The nanobody covered a surface of a Lactobacillaceae acyl-ACP thioesterase where loops rich in arginine and lysine border a patch of aromatic and aliphatic side chains, with a few acidic residues to one side.

Target sequence: MPAKEFEETHRVTFYETDVTNTVTPAMLINMIILASEDQTNSLGVGAKMVTELGIGWVVTQYKIDITRMPTIDETIKLKTQASCYNRYFAFREFWVHDASGAECVHIESIWVTMNHHTRKIVSIPEEVITPFETEQVKMIPRLGRPKRLDDADQLMTKDYRVRFFDIDGNGHVNNSRYFDWLLDALPMSFLTRHRLVSMNIRFENEVQYHHDVKSEAALVTDSNDPIVTKHHILLDNGDVATEAECHWQPIMN

Starting nanobody: QVQLQESGGGLVQPGGSLRLSCAASGDTDYIFKMGWYRQSPGKQRELVATIYTVIRTEHVYSVKGRFTISRENAKNAWYLQMNSLKPEDTGVYYCHAYLRDDSESWGQGTQVTVSS

Co-folded model of the target and the binder:
Amino acid sequence: MPAKEFEETHRVTFYETDVTNTVTPAMLINMIILASEDQTNSLGVGAKMVTELGIGWVVTQYKIDITRMPTIDETIKLKTQASCYNRYFAFREFWVHDASGAECVHIESIWVTMNHHTRKIVSIPEEVITPFETEQVKMIPRLGRPKRLDDADQLMTKDYRVRFFDIDGNGHVNNSRYFDWLLDALPMSFLTRHRLVSMNIRFENEVQYHHDVKSEAALVTDSNDPIVTKHHILLDNGDVATEAECHWQPIMN
Amino acid sequence: QVQLQESGGGLVQPGGSLRLSCAASGDTDYIFKMGWYRQSPGKQRELVATIYTVIRTEHVYSVKGRFTISRENAKNAWYLQMNSLKPEDTGVYYCHAYLRDDSESWGQGTQVTVSS
Repeated sequence: MPAKEFEETHRVTFYETDVTNTVTPAMLINMIILASEDQTNSLGVGAKMVTELGIGWVVTQYKIDITRMPTIDETIKLKTQASCYNRYFAFREFWVHDASGAECVHIESIWVTMNHHTRKIVSIPEEVITPFETEQVKMIPRLGRPKRLDDADQLMTKDYRVRFFDIDGNGHVNNSRYFDWLLDALPMSFLTRHRLVSMNIRFENEVQYHHDVKSEAALVTDSNDPIVTKHHILLDNGDVATEAECHWQPIMN
Repeated sequence: QVQLQESGGGLVQPGGSLRLSCAASGDTDYIFKMGWYRQSPGKQRELVATIYTVIRTEHVYSVKGRFTISRENAKNAWYLQMNSLKPEDTGVYYCHAYLRDDSESWGQGTQVTVSS
């Protein structure tokens, strides 16, 4: 039995796009998370219920595959499904389709549940997953590990301070913020001349209010079809908060 | 398929310190939780400390304030710093890893002996 699917329509607005008039990865994540929240609320297992159990969902990884990013004013369909889970991990997928029904974006994600008080990652409670009719499996799909930066890389670096406005209603840095930090380390000339075709991002450590973070990126030497960049976000103490690998193609005019 | 190798065990006098190390190889990118267990003579293996990779939190069980668990960012390694050692801390210490695919790995163990 396949798990329940959820769909909703969305019009791409001006504040969801950048200077290229296409959806930013940060805003793409915001759109699909909203669709996920709408599904969970419709099934009675939304944030209120989860919080009353003393737990919260935490994303550990996204794998994003992009045929075409939606553009400003475009009407799209967002689809999501909690596809499978095991004792500790839930696997959720998202799709973006255009008005013709063509798939624009496919996103795979891996989630855990965390106890707020003990700060332990706990087994997924049956009552939060059962309403989705999700298949229990022994092994959830592996999304691979992003390529890591190493000492030989020539780094592009930018520093950021976590701001009040980066903190969501749960007191955590909004996960979408990491995407802006990761990509903004690349020069504007690169970002305007290339389109993102895939991104693999892993979240390792929580970023806190008042921390400074460092975004570092490097071009993979000899990459040209696709062009590959490697990224991480560093905390003040040198710990890696986030790692990412991005694949790009030139915009041909 | 993670392989774990402990080091740093040995003989120490009461009140002394040891630092245990665990080096991981193989599918280390999928390690989700890492930790230390110990087995005292005639007793069952017990959890000593854990550290998570997703939301970094450290939990030290039965020996609060004397032991600290830590992770080295670049090296696929984690450590147990043991201070103010007592004879009851004697035992075999095992490192442990739990992977994102619901599998786990154990080291071979390193002997810690606290005696005068």

Numbering is sequential along each chain, so it does not follow an antibody scheme. All structures and binding effects here were computed, and none was tested experimentally. Each candidate was compared with its parent, the best design up to that point.

## Candidate 1

R56Q+R100K+D101L ranked far lower than the starting design. In the parent, binder R56 formed a salt bridge with target D239, R100 lay against target F89, and D101 only grazed the surface. The mutant could not be placed reliably, leaving the cause unclear.

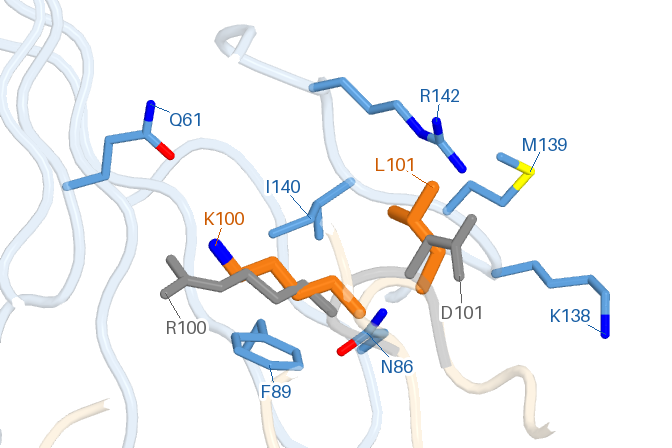
R100K and D101L overlaid on the parent's pose near target N86, F89 and M139, with old side chains gray, new ones orange and target residues blue. Dashes in these pictures mark polar contacts in a single prediction; the text follows the consensus of the predictions, so the two can differ.

## Candidate 2

With Y30W+R56K, predicted affinity was higher, and this became the parent. In CDR1, W30 kept the tyrosine's contact with target R142 and also reached M139, plausibly because the larger ring covers more nonpolar surface. In CDR2, K56 preserved the salt bridge to target D239, though contact with N205 dropped out. Neither mutation was tried alone.

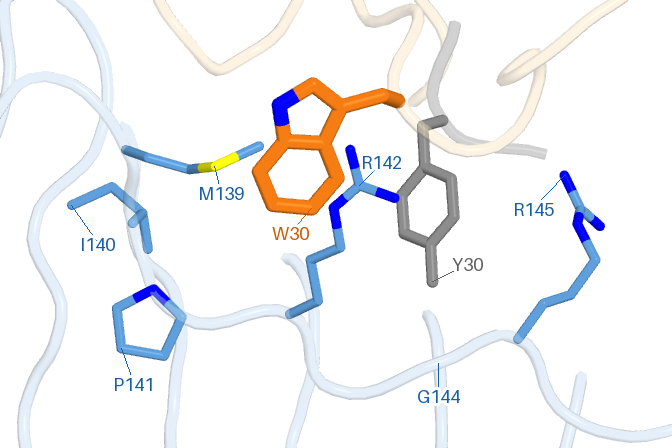
Y30W beside target M139, P141 and R142.

## Candidate 3

I55L+D101Y sent computed binding sharply down. Binder I55 had rested against target M114 while hydrogen bonding, backbone to backbone, with E204, and binder D101 had touched target M139. No dependable complex emerged to show which change was at fault.

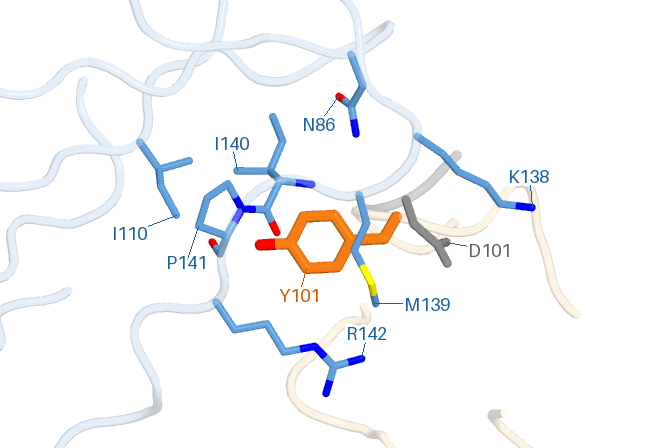
D101Y overlaid on the parent's pose near target K138, M139 and I140.

## Candidate 4

F32W+V54M+R100Q ranked higher and was carried forward. W32 sat against target Y88, F89 and I121, as the phenylalanine had. The longer M54 added target F89 to the valine's contacts with T60 and I121. Q100 kept its backbone hydrogen bond to target N86 and its contact with F89, while removing a positive charge near R202. Framework R71 and N73 also engaged target E204, and K56 met N205. Fuller hydrophobic packing and less repulsion may both have helped.

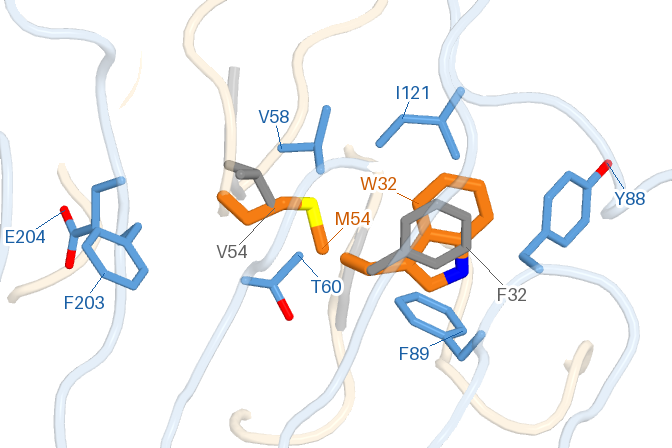
V54M and F32W among target T60, Y88, F89 and I121.

## Candidate 5

Predicted affinity was much lower for T28S+D29N+I31F, all in CDR1. Binder T28 and I31 had been marginal contacts, but D29 had formed a salt bridge with target R145, which neutral asparagine cannot do. That loss is a reasonable suspect, though the modeled complex was too uncertain to confirm it.

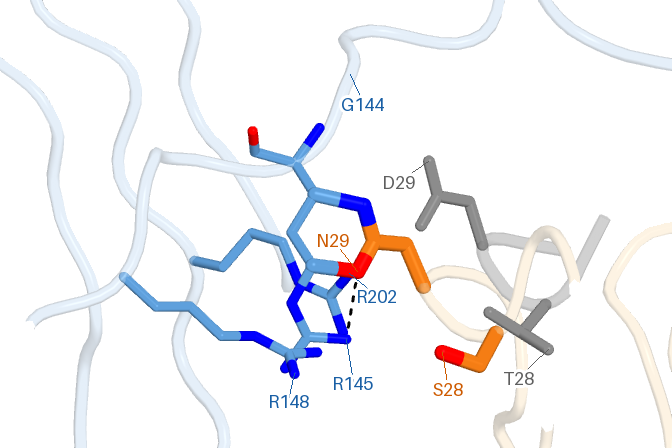
D29N and T28S near target R145, R148 and R202.

## Candidate 6

D27L+I55L ranked far below the parent. Binder D27 had paired with target R142, whereas L27 found no lasting partner. L55 kept target M114 and the backbone bond to E204 but lost the isoleucine's contacts with V58 and I121. The candidate thus gave up both a charge pair and some nonpolar contact.

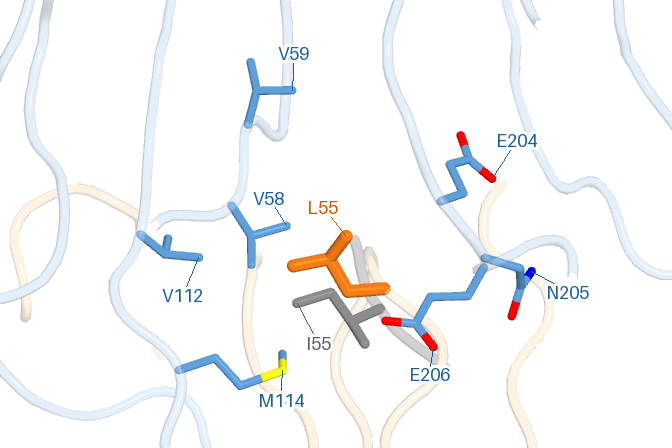
I55L near target V58, M114 and E204.

## Candidate 7

For W32R+T57I+H59Y, computed binding fell steeply, and the binding position was unresolved. Arginine replaced the ring lying against target Y88, F89 and I121, probably a poor trade on a hydrophobic patch. Binder T57 and H59 had both touched target R119, so their replacements may also have contributed.

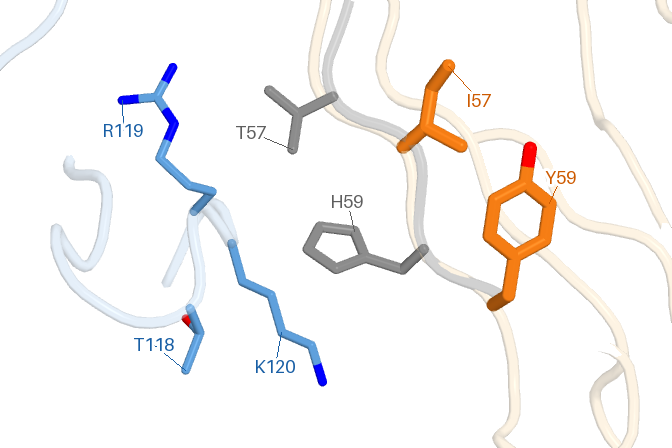
H59Y and T57I overlaid on the parent's pose by target T118, R119 and K120.

## Candidate 8

D27R+D29M gave far lower predicted affinity. The two binder aspartates had formed salt bridges with target R142 and R145. Removing both and adding an arginine likely turned attraction into repulsion, although there was no trustworthy model to inspect.

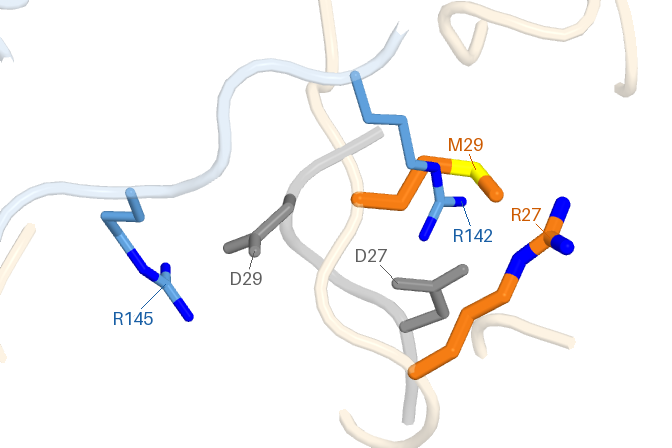
D29M and D27R overlaid on the parent's pose facing target R142 and R145.

## Candidate 9

Computed binding went down a long way with W30M+D102T. M30 still touched target M139 and R142, but T102 only brushed R87, where the aspartate had made a salt bridge. Binder D101 gained target K138, while framework contacts with E204 and R148 disappeared. The lost charge pair may have mattered, as may the missing ring.

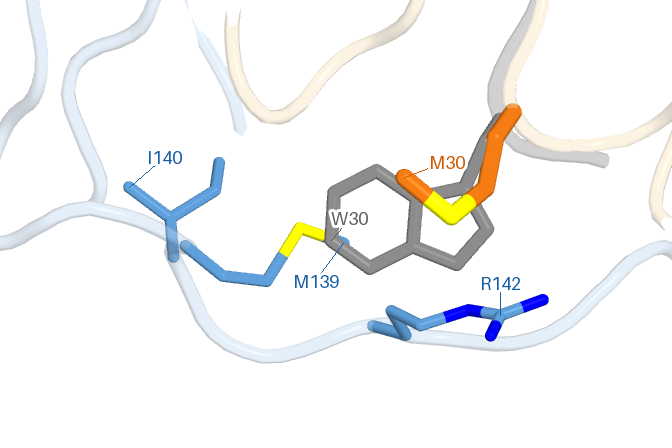
W30M beside target M139, I140 and R142.

## Candidate 10

Y52E+H59T ranked lower. E52 retained the hydrogen bond to the backbone of target I121 but lost the tyrosine's contact with K120. T59 no longer reached target R119 or K120, and framework Y61 let go of K120 too. This lysine seemed better served by rings along its side chain than by a nearby negative charge.

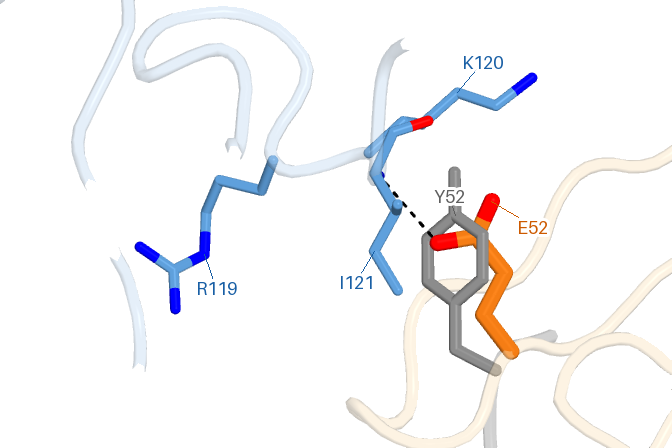
Y52E near target R119, K120 and I121.

## Candidate 11

M54V+K56R, which restored two starting residues, left predicted affinity far lower. V54 touched only target T60, giving up F89 and I121. R56 traded target D239 for a salt bridge with E206, bringing it close to the like-charged R119. Framework contacts with E204 also rearranged. The result supported M54 and K56 as a pair without separating them.

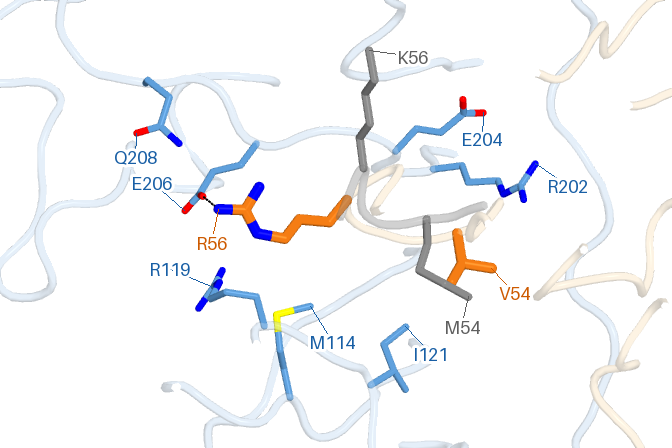
K56R and M54V near target M114, R119, I121 and E206.

## Candidate 12

Y52R+I55F fell far down the ranking and yielded no credible binding arrangement. Arginine would put a positive charge beside target K120, and phenylalanine might crowd the space I55 had occupied among target V58, M114 and I121. Both explanations remained conjecture.

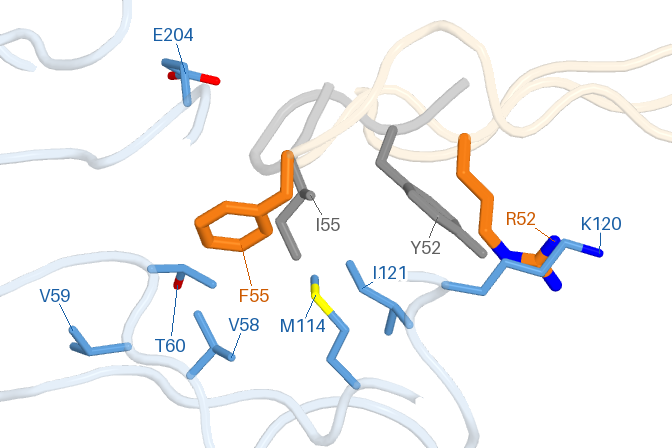
I55F and Y52R near target V58, M114, K120 and I121.

## Candidate 13

T28L+K56N left computed binding about the same, and the parent was kept. L28, like the threonine, only skimmed target R145. N56 lost the salt bridge to target D239 and the backbone bond to E204 but hydrogen bonded to N205. The salt bridge therefore looked dispensable, at least with this polar contact in its place.

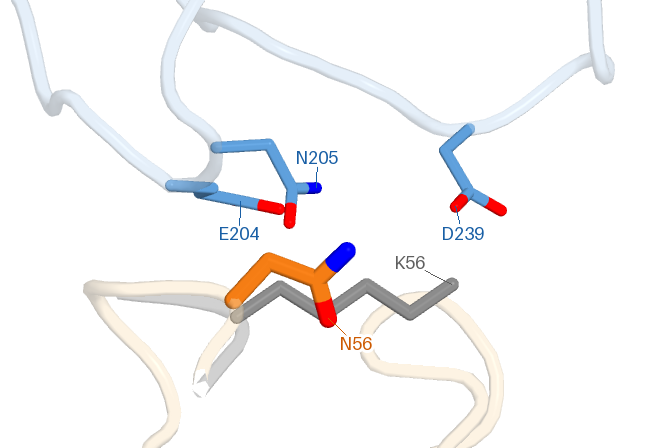
K56N beside target E204, N205 and D239.

## Candidate 14

Predicted affinity was lower with D27I+I55L+D102E. I27 could not pair with target R142, and the neighboring bridge from binder D29 to target R145 vanished too. L55 exchanged target I121 for T60 and F203. E102 bonded to the backbone of target R87 instead of forming a salt bridge. Weaker charge pairing could explain the drop, but why it was milder than in candidate 6 was unclear.

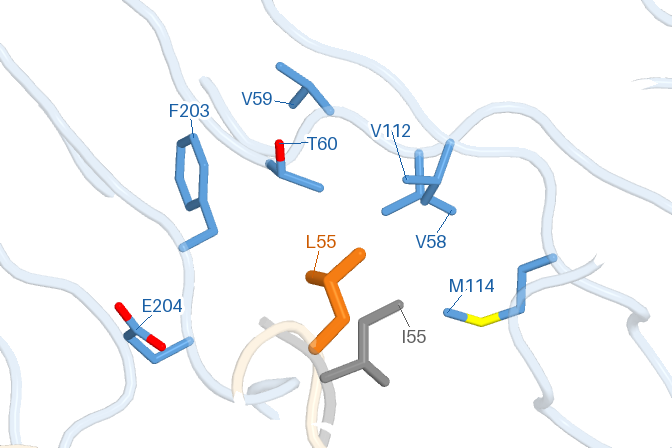
I55L among target V58, T60, M114 and F203.

## Candidate 15

T53Y+T57V ranked higher and became the new parent. Binder T53 had scarcely reached target R202 and E204, whereas Y53 lay against both and hydrogen bonded to R148. V57 kept the contact with target R119. The backbone of binder D29 gained a bond to target R202, while I55 lost V58. The tyrosine's longer reach is the more visible explanation, though it was never tested alone.

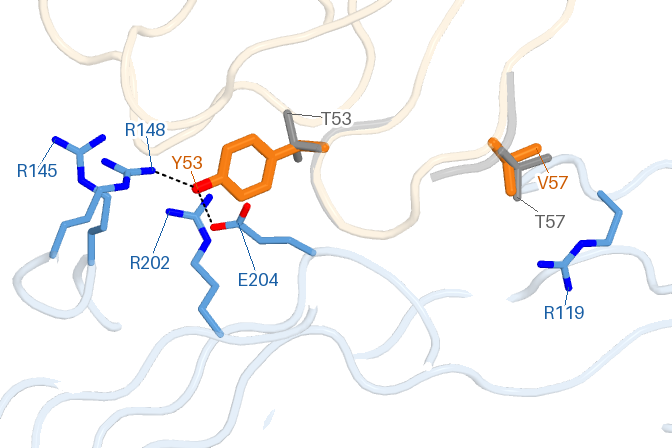
T53Y and T57V with target R119, R148, R202 and E204.

## Candidate 16

T28I+Y52D+K56T brought computed binding down heavily. I28 made no persistent contact, and the short D52 lost target K120 and the backbone bond to I121. T56 left target E204, N205 and D239 for R119 and K120, while binder Y53 lost its bond to target R148. CDR2 appeared to have slipped, perhaps for lack of the Y52 ring.

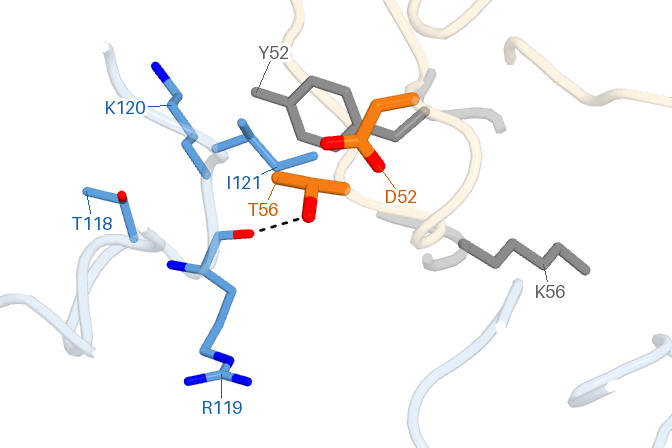
K56T and Y52D near target R119, K120 and I121, with the old binder overlaid on the new pose.

## Candidate 17

W30K+K56N+V57E ranked far lower, with no well-defined complex. N56 had been tolerated earlier, so suspicion fell on the other two mutations. K30 replaced a ring with a positive charge beside target R142, and E57 put a carboxylate where valine had leaned on target R119.

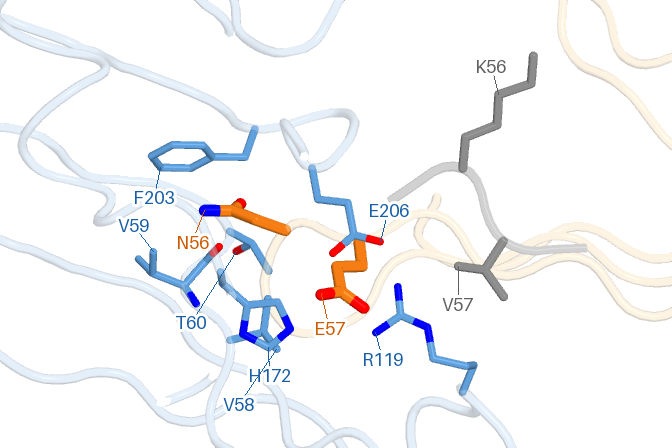
K56N and V57E overlaid on the parent's pose near target R119, F203 and E206.

## What the predictions favor

The best design was candidate 15, carrying Y30W+F32W+T53Y+V54M+R56K+T57V+R100Q. It ranked far higher than the start, and its interface was modeled with confidence.

Final nanobody: QVQLQESGGGLVQPGGSLRLSCAASGDTDWIWKMGWYRQSPGKQRELVATIYYMIKVEHVYSVKGRFTISRENAKNAWYLQMNSLKPEDTGVYYCHAYLQDDSESWGQGTQVTVSS

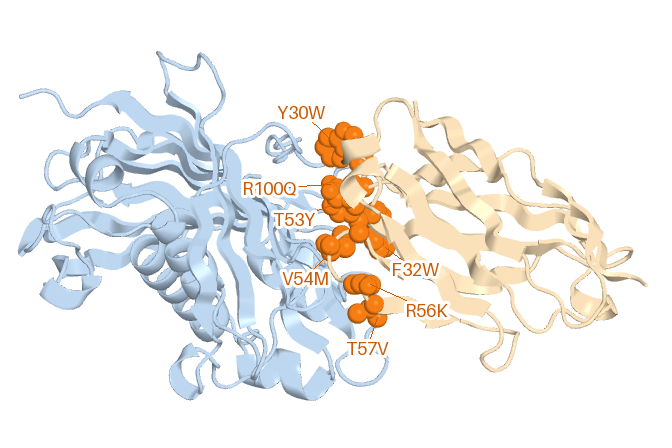
The whole final complex, with the target pale blue, the binder pale orange and side chains that differ from the start as orange spheres.

The mutations always came in groups, so these preferences are inferences. The predictions favored hydrophobic coverage of target T60, Y88, F89, M114 and I121, shared among binder W32, M54 and I55. They also favored aromatics along long target side chains: W30 against M139 and R142, Y52 against K120, and Y53 against R202 and E204, with a hydrogen bond to R148.

Binder aspartates at 27, 29 and 102 matched target R142, R145 and R87, while neutral Q100 avoided a like charge near R202. CDR2 met the backbone of target E204, and framework R71 and N73 supported that contact. Position 56 accepted lysine or asparagine, a small valine suited 57, and 28 contributed little.

The changes to avoid, according to these models, are removing those aspartates, replacing the rings at 30, 32 or 52 with charged residues, and swapping I55 for leucine or phenylalanine. Every candidate that did any of these ranked lower.